# Fitting a helical minibinder to a DUF4145 domain

A helix lined with alanine and glycine offers a binder few side chains to grip. This site on a DUF4145 domain-containing protein from Hyphomonadaceae has just such a stretch, with a hydrophobic patch at one end, an acidic tail at the other and lysines along its edges. Our 79-residue minibinder has to cover the nonpolar surface while accommodating the charges around it.

Target sequence: MLAGSAVDAMLKAKGYTENSLYERINKAAEDSIITSDMAEWAHSVRLGSNRPRHADNYDPHVTAEQAAQACEFVKVLGQVLFELPSKIAAGKCAAEALDSDDD

Starting binder: SIEELKEAAEKALRDYRKYAIDKKKARKAQEEFFKAIDKLYAIAAKLGDENLMKFLEERLDEFFKLRKEAREARKAARQ

The binder's second and third helices lie along the site. Its Tyr41 and Met53 cover the patch around target Val80 and Leu84, its Phe34, Phe63 and Phe64 surround target Gly91, and several of its arginines face the acidic tail.

All structures and binding effects here are model predictions, and experiments might show something different. Each round mutates the incumbent, the best design so far, and is judged against it.

## Round 1: R27Y, E50R and D61N

With R27Y, E50R and D61N, predicted binding is reduced. Arg50 should relieve repulsion from target Glu72, but the other mutations remove the charges that pair with target Asp99 and Lys87. Those losses may outweigh the relief, though the variant has no reliable docked structure to check.

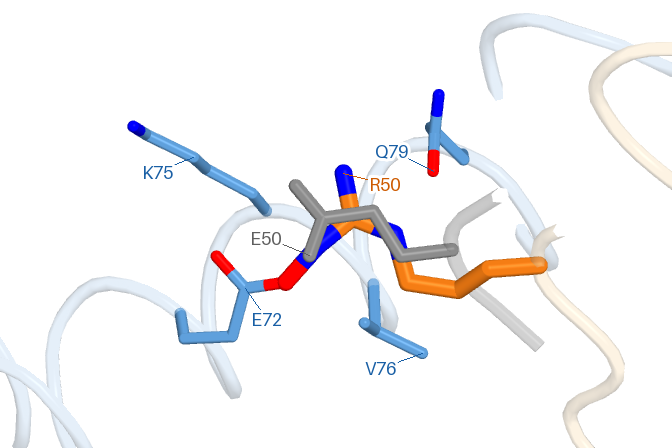
E50R near target Glu72, Lys75, Val76 and Gln79, with the old side chain gray, the new one orange and target residues blue. Throughout, dashed lines are the polar contacts of just the one model drawn; only those that persist from model to model count as bonds in the text.

## Round 2: Y41A and K46L

Y41A and K46L leave predicted binding about unchanged. Alanine gives up a ring that rests on target Leu84, Pro85 and Ile88, while binder Lys46 only grazes target Thr35. The variant's placement is uncertain, so this is weak evidence that the ring is dispensable. The starting design stays.

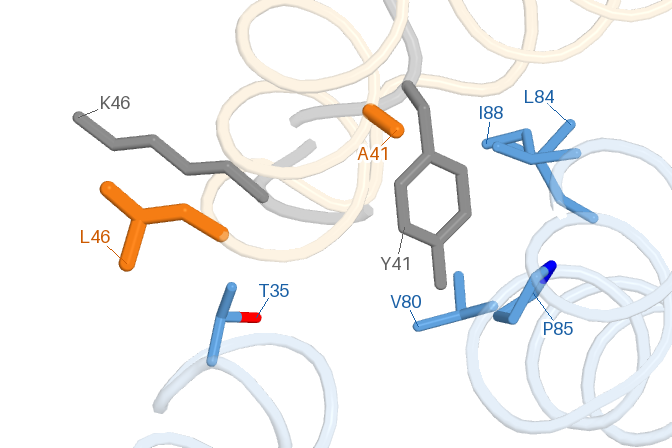
Y41A and K46L beside target Thr35, Val80, Leu84, Pro85 and Ile88.

## Round 3: A45R and F64L

The pair A45R and F64L gives a better predicted binder. Binder Ala45 hardly reaches the target, whereas arginine lies against target Val80 and hydrogen-bonds to the backbone of Ser32. Leu64 makes lighter contact near target Gly91 than phenylalanine does. Arginine's reach is a plausible explanation, although the mutations are not separated. Both enter the incumbent.

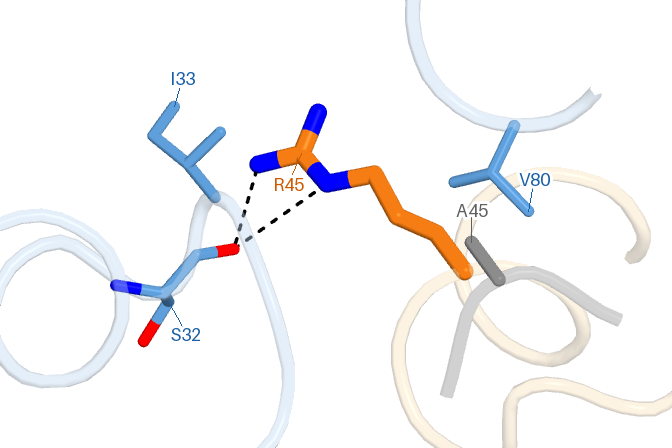
A45R with target Ser32, Ile33 and Val80.

## Round 4: R27A, R45Q and R71Y

The modelled interaction gets much weaker with R27A, R45Q and R71Y, and no dependable complex emerges. The binder loses arginines that pair with target Asp99 and Asp101, and Gln45 may be too short to reach the backbone of target Ser32.

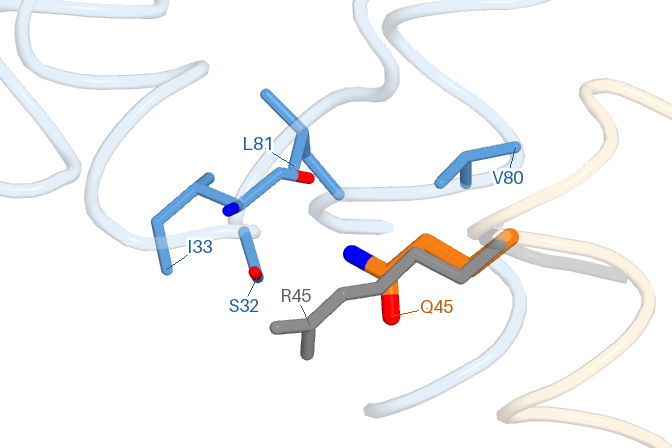
R45Q laid onto the earlier design's pose, near target Ser32, Ile33, Val80 and Leu81.

## Round 5: K46A, E50D and R71L

K46A, E50D and R71L together are predicted to be severely damaging. Alanine trims away a contact with target Thr35, aspartate keeps a negative charge at the position facing target Glu72, and leucine cannot form a salt bridge with target Asp101. Without a trustworthy binding geometry, the blame is hard to divide.

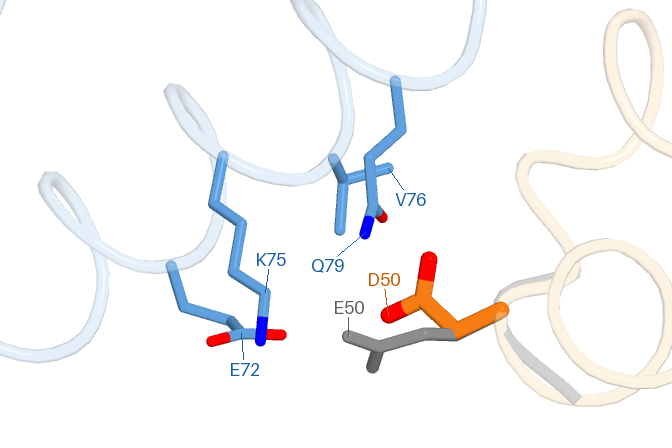
E50D overlaid on the earlier design's pose, beside target Glu72, Lys75, Val76 and Gln79.

## Round 6: K23E, R45M and E57G

A design carrying K23E, R45M and E57G is expected to be a far weaker binder, and it cannot be placed with confidence. Glu23 puts negative charge where lysine touches target Leu98, beside the acidic tail. Met45 lacks arginine's hydrogen-bond donors, and Gly57 removes a repulsion from target Glu83 but may loosen the binder's helix.

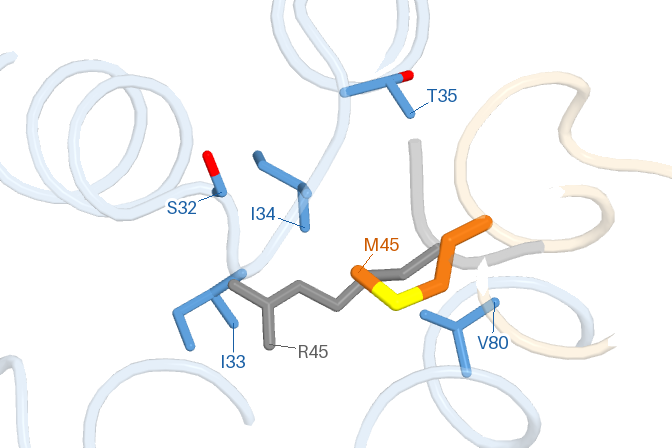
R45M near target Ser32, Ile33, Ile34, Thr35 and Val80.

## Round 7: K23D, F34L and Y41F

Predicted binding is sharply reduced by K23D, F34L and Y41F. Asp23 again brings an acid toward an acidic region, Leu34 offers less surface to target Gly91, Lys92 and Ala95, and Phe41 lacks the hydroxyl that bonds to the backbone of target Val80. The docking is too uncertain to show which matters.

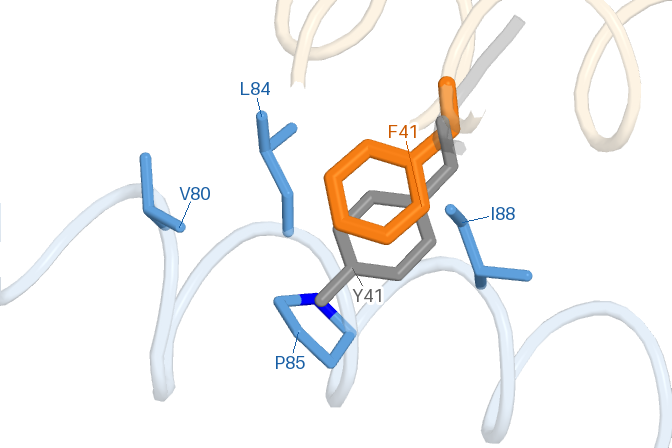
Y41F against target Val80, Leu84, Pro85 and Ile88.

## Round 8: Y41F, G48I and E57S

With Y41F, G48I and E57S, the modelled interaction gets much stronger. Binder Gly48, in the loop between the contacting helices, has no lasting contact, but isoleucine there nestles against target Asp37, Met38, Trp41 and Val76. Ser57 replaces an acid near target Glu83 with a hydrogen bond to target Lys87. Phe41 keeps the ring's packing without the hydroxyl's bond, and binder Arg45 now also reaches the backbone of target Ile33.

Added hydrophobic burial and reduced repulsion probably both help. All three mutations are carried forward, and evidently Phe41 need not be harmful, despite round 7.

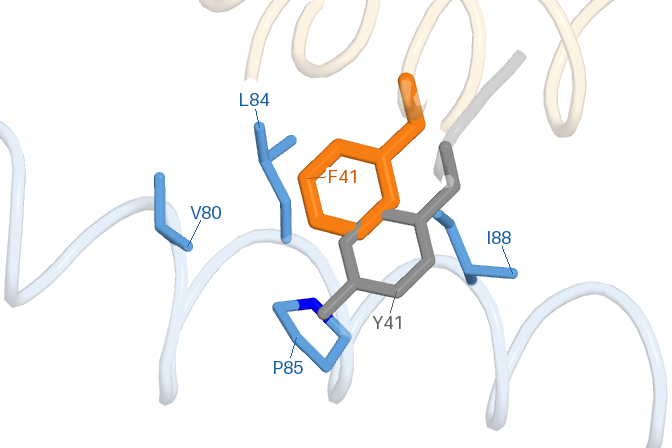
Y41F among target Val80, Leu84, Pro85 and Ile88.

## Round 9: Q30F and R45W

Q30F and R45W make a much poorer predicted binder. Trp45 spreads over target Ile34, Thr35, Met38 and Val80 but loses arginine's bonds to the loop backbone. Phe30 leans on target Lys92, abandoning glutamine's bond to the backbone of Ala95, and binder Lys23 leaves target Leu98. The extra aromatic surface apparently does not repay these losses.

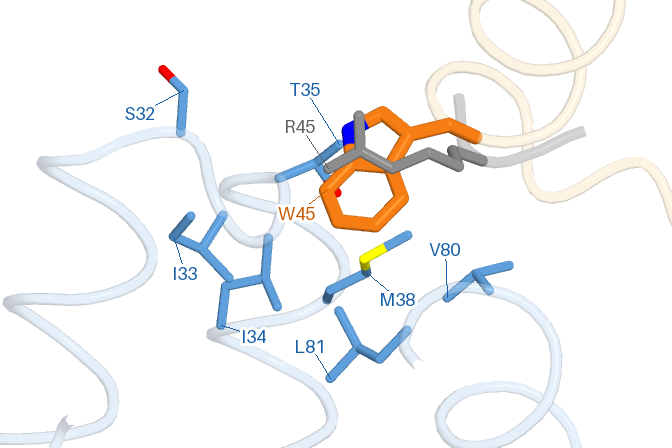
R45W beside target Ser32, Ile33, Ile34, Thr35, Met38 and Val80.

## Round 10: K46Q, L56I and E72A

The combination of K46Q, L56I and E72A is predicted to be tolerated, with no clear gain. Binder position 46 brushes target Thr35 and Asp37 either way, and the binder's own position 72 makes no steady contact. Ile56 touches target Leu84 more lightly than leucine, at little apparent cost. The incumbent stays.

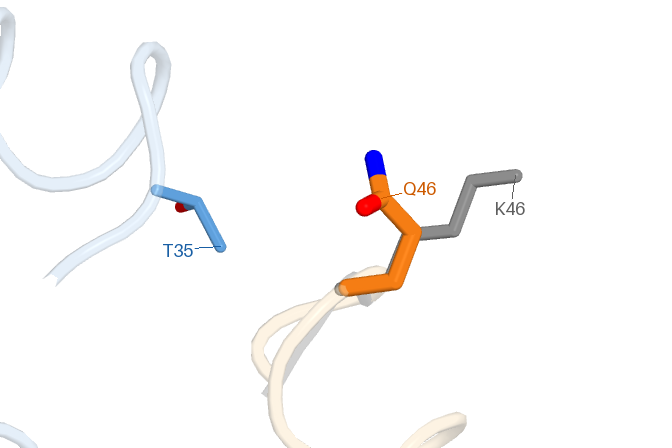
K46Q next to target Thr35.

## Round 11: F41Y, I48L and R67N

Predicted binding is reduced with F41Y, I48L and R67N. Tyr41 restores the bond to target Val80, but Leu48 retains only target Met38 from isoleucine's pocket. Asn67 holds the backbone of target Ala94 while giving up the salt bridge to Asp101. Leucine and isoleucine are isomers, so the thinner packing suggests that branching matters at position 48.

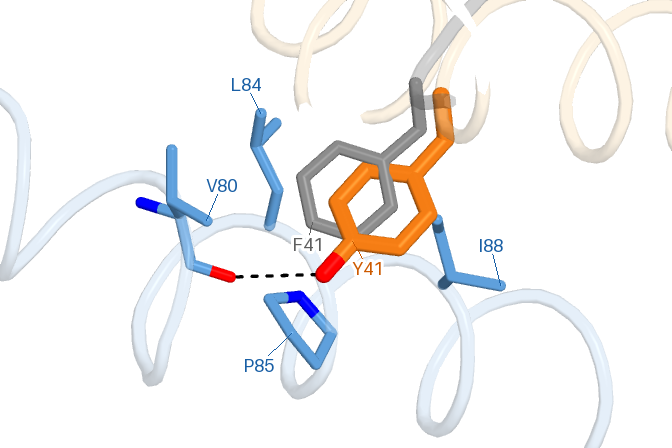
F41Y with target Val80, Leu84, Pro85 and Ile88.

## Round 12: Q30R, K35R and E50M

Q30R, K35R and E50M leave predicted binding essentially unchanged, and none is kept. Met50 stays on target Val76 without the repulsion from Glu72, while Arg30 loses glutamine's hold on target Ala95. Binder position 35 remains out of contact. Elsewhere, binder Arg67 gains backbone bonds as links to target Leu98 and Asp99 disappear, so gains and losses may cancel.

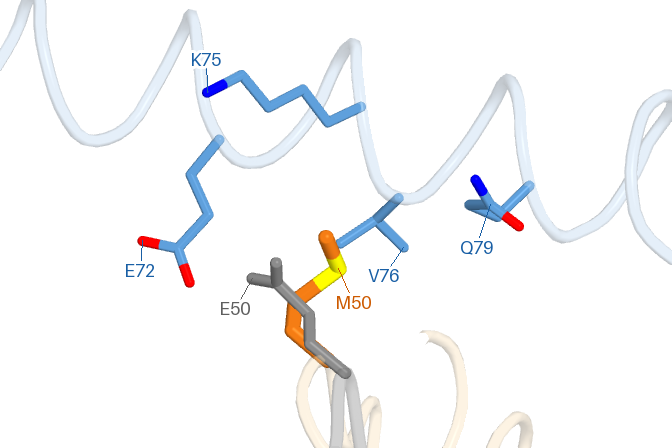
E50M near target Glu72, Lys75, Val76 and Gln79.

## Round 13: R45Y, S57Y and R67W

The modelled interaction gets far weaker with R45Y, S57Y and R67W. Tyr45 preserves arginine's contacts, and Tyr57 adds packing and trades a hydrogen bond to target Lys87 for one to Glu83. Trp67 keeps target Ala94 but drops the Asp101 salt bridge, and binder Ile48 slips off target Trp41. These contacts do not readily explain so large a decline.

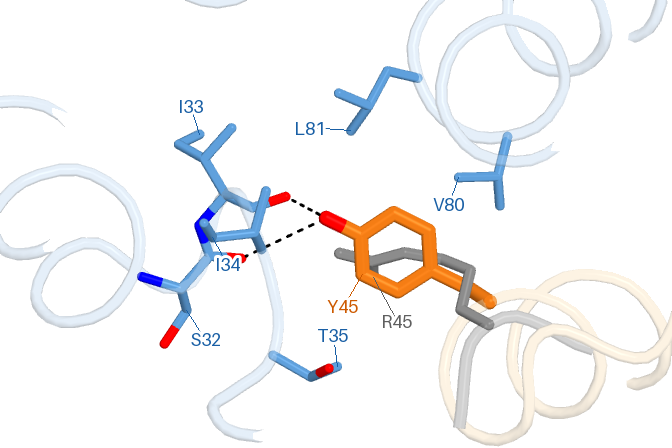
R45Y alongside target Ser32, Ile33, Ile34, Thr35 and Val80.

## Round 14: F34Y, K46D and R74D

F34Y, K46D and R74D are predicted to be strongly damaging as a set. Asp74 forfeits arginine's salt bridges to target Asp101 and Asp102. Tyr34 shifts from target Ala95 toward Ile88, and Asp46 still just skims the target. Binder Lys23 and Gln30 also lose their backbone bonds, which suggests that the end facing the acidic tail is loosening.

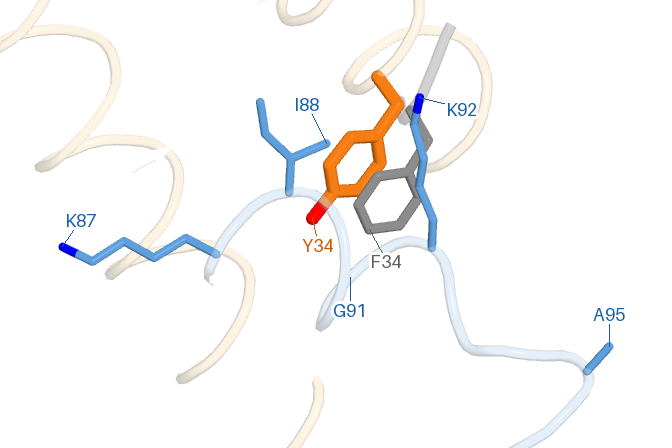
F34Y beside target Lys87, Ile88, Gly91, Lys92 and Ala95.

## Round 15: Q30R and E50M

Q30R and E50M, now without K35R, again leave predicted binding about level. This time Arg30 pairs with target Asp99 in place of glutamine's bond to Ala95, and Met50 rests on target Val76 as before. The match with round 12 suggests that K35R matters little. The incumbent is retained.

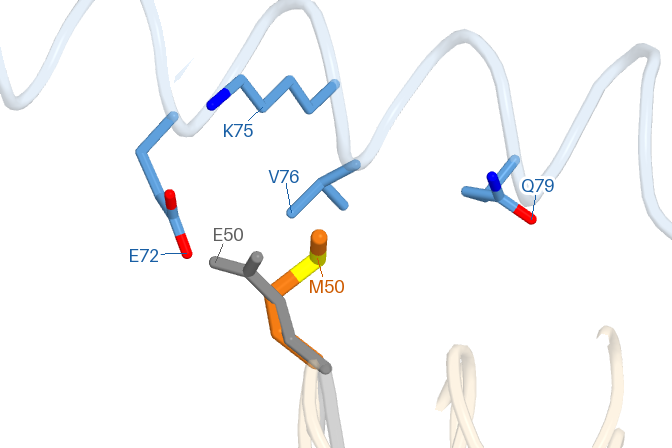
E50M facing target Glu72, Lys75, Val76 and Gln79.

## Round 16: A42E, E50M and R67N

With A42E, E50M and R67N, the design is expected to be a stronger binder. Met50 offers target Val76 a nonpolar partner and removes the like charge near Glu72. Asn67 keeps the bond to target Ala94 without the Asp101 salt bridge, and binder position 42 makes no steady contact before or after.

Charge relief may help, but E50M has also appeared in neutral variants, and some contacts with the tail are lost here, so the cause remains open. All three mutations join the incumbent.

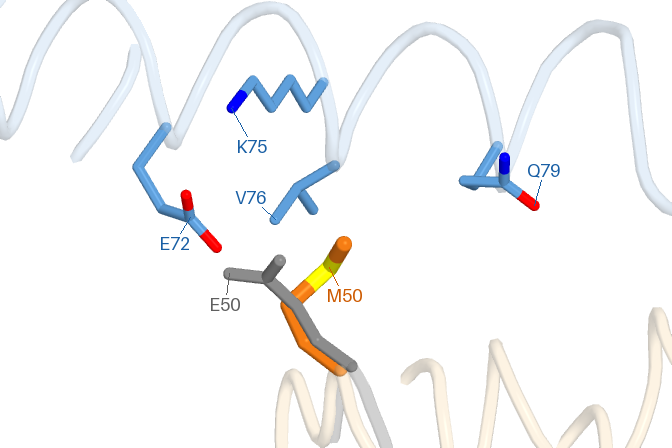
E50M with target Glu72, Lys75, Val76 and Gln79.

## Round 17: F34E, F41I and I48G

F34E, F41I and I48G yield a far poorer predicted binder with no credible docked arrangement. Glutamate replaces the ring over target Gly91, isoleucine replaces the ring on the Val80 patch, and glycine leaves nothing to fill the pocket by target Trp41. Losing so much nonpolar surface is the likely cause.

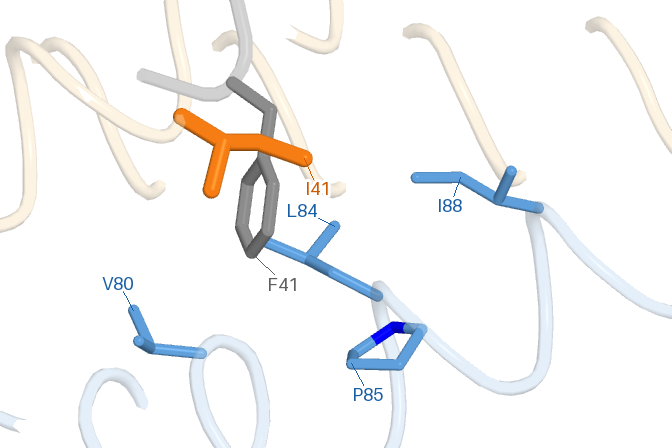
F41I near target Val80, Leu84, Pro85 and Ile88.

## Round 18: R27W, Q30Y and I48Y

Predicted binding is greatly reduced by R27W, Q30Y and I48Y. Trp27 and Tyr30 both touch target Ala95, at the expense of the Asp99 salt bridge and the Ala95 backbone bond. Tyr48 keeps most of its pocket but misses target Met38. Binder Arg45 and Arg74 also lose polar contacts, perhaps because the bulky rings shift the fit.

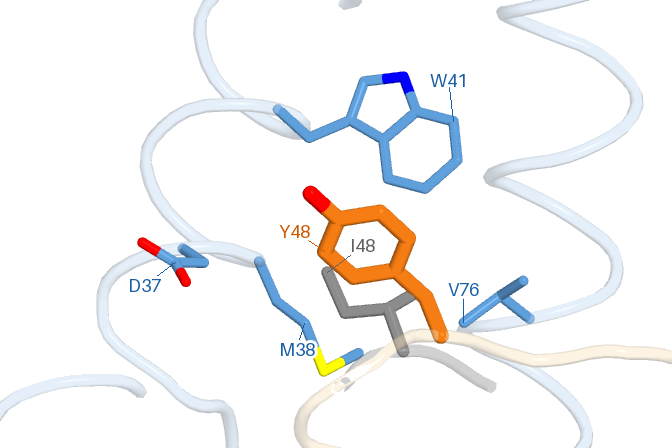
I48Y among target Asp37, Met38, Trp41 and Val76.

## Round 19: F41M and F63W

The modelled interaction gets weaker with F41M and F63W. Met41 covers target Leu84, Pro85 and Ile88 but not Val80. Trp63 only skims target Gly91, where phenylalanine sits on both Gly91 and Ala95. Binder Asn67 and Arg74 lose their partners too, hinting that tryptophan props the helices apart.

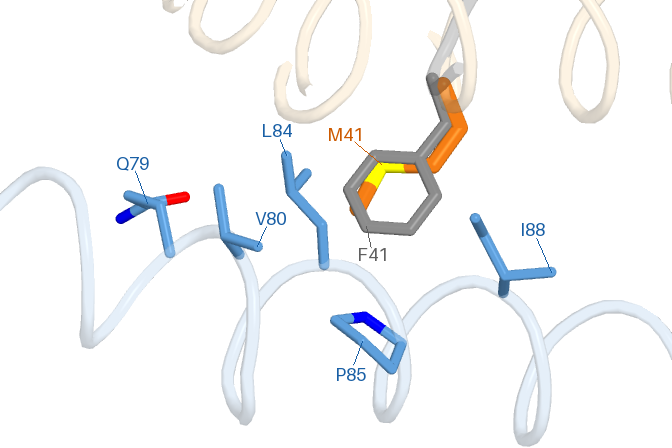
F41M beside target Gln79, Val80, Leu84, Pro85 and Ile88.

## The final design

The best design comes from round 16 and carries Y41F, A42E, A45R, G48I, E50M, E57S, F64L and R67N. It is a far better predicted binder than the start, with a confidently modelled interface.

Final sequence: SIEELKEAAEKALRDYRKYAIDKKKARKAQEEFFKAIDKLFEIARKLIDMNLMKFLSERLDEFLKLNKEAREARKAARQ

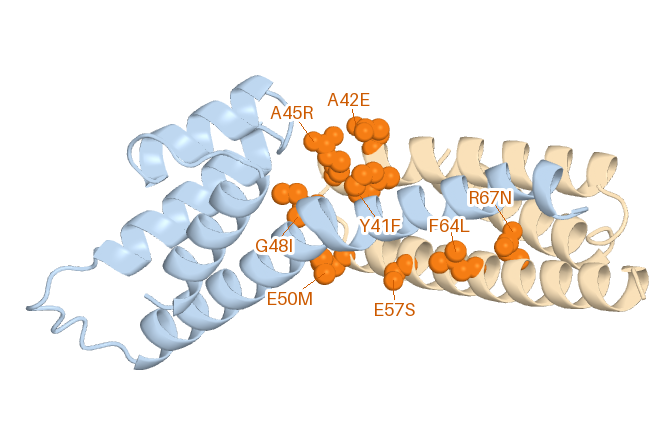
The final complex, with the target pale blue, the binder pale orange and side chains that differ from the start as orange spheres.

## What this target wants

The predictions favor close nonpolar packing through the core. Binder Phe41 covers target Val80, Leu84, Pro85 and Ile88, supported by binder Ile37, Met53, Leu56 and Leu60, while binder Ile48 fills the pocket by target Met38 and Trp41. Binder Phe34, Phe63 and Leu64 cover the flat stretch around target Gly91.

At the rim, the favored binder has hydrogen-bond donors for the target's backbone: Arg45 for Ser32 and Ile33, Gln30 for Ala95 and Asn67 for Ala94. Its Lys23, Arg27 and Arg74 meet the acidic tail, and its Asp38 and Asp61 pair with target Lys92 and Lys87. Uncharged Met50 and Ser57 sit where the starting acids face target Glu72 and Glu83.

The predictions argue against acids facing the tail, stripping nonpolar side chains from the core, and swapping polar rim residues for large aromatics. Because every round changes several residues, these preferences are inferred from combinations, and each still needs testing on its own.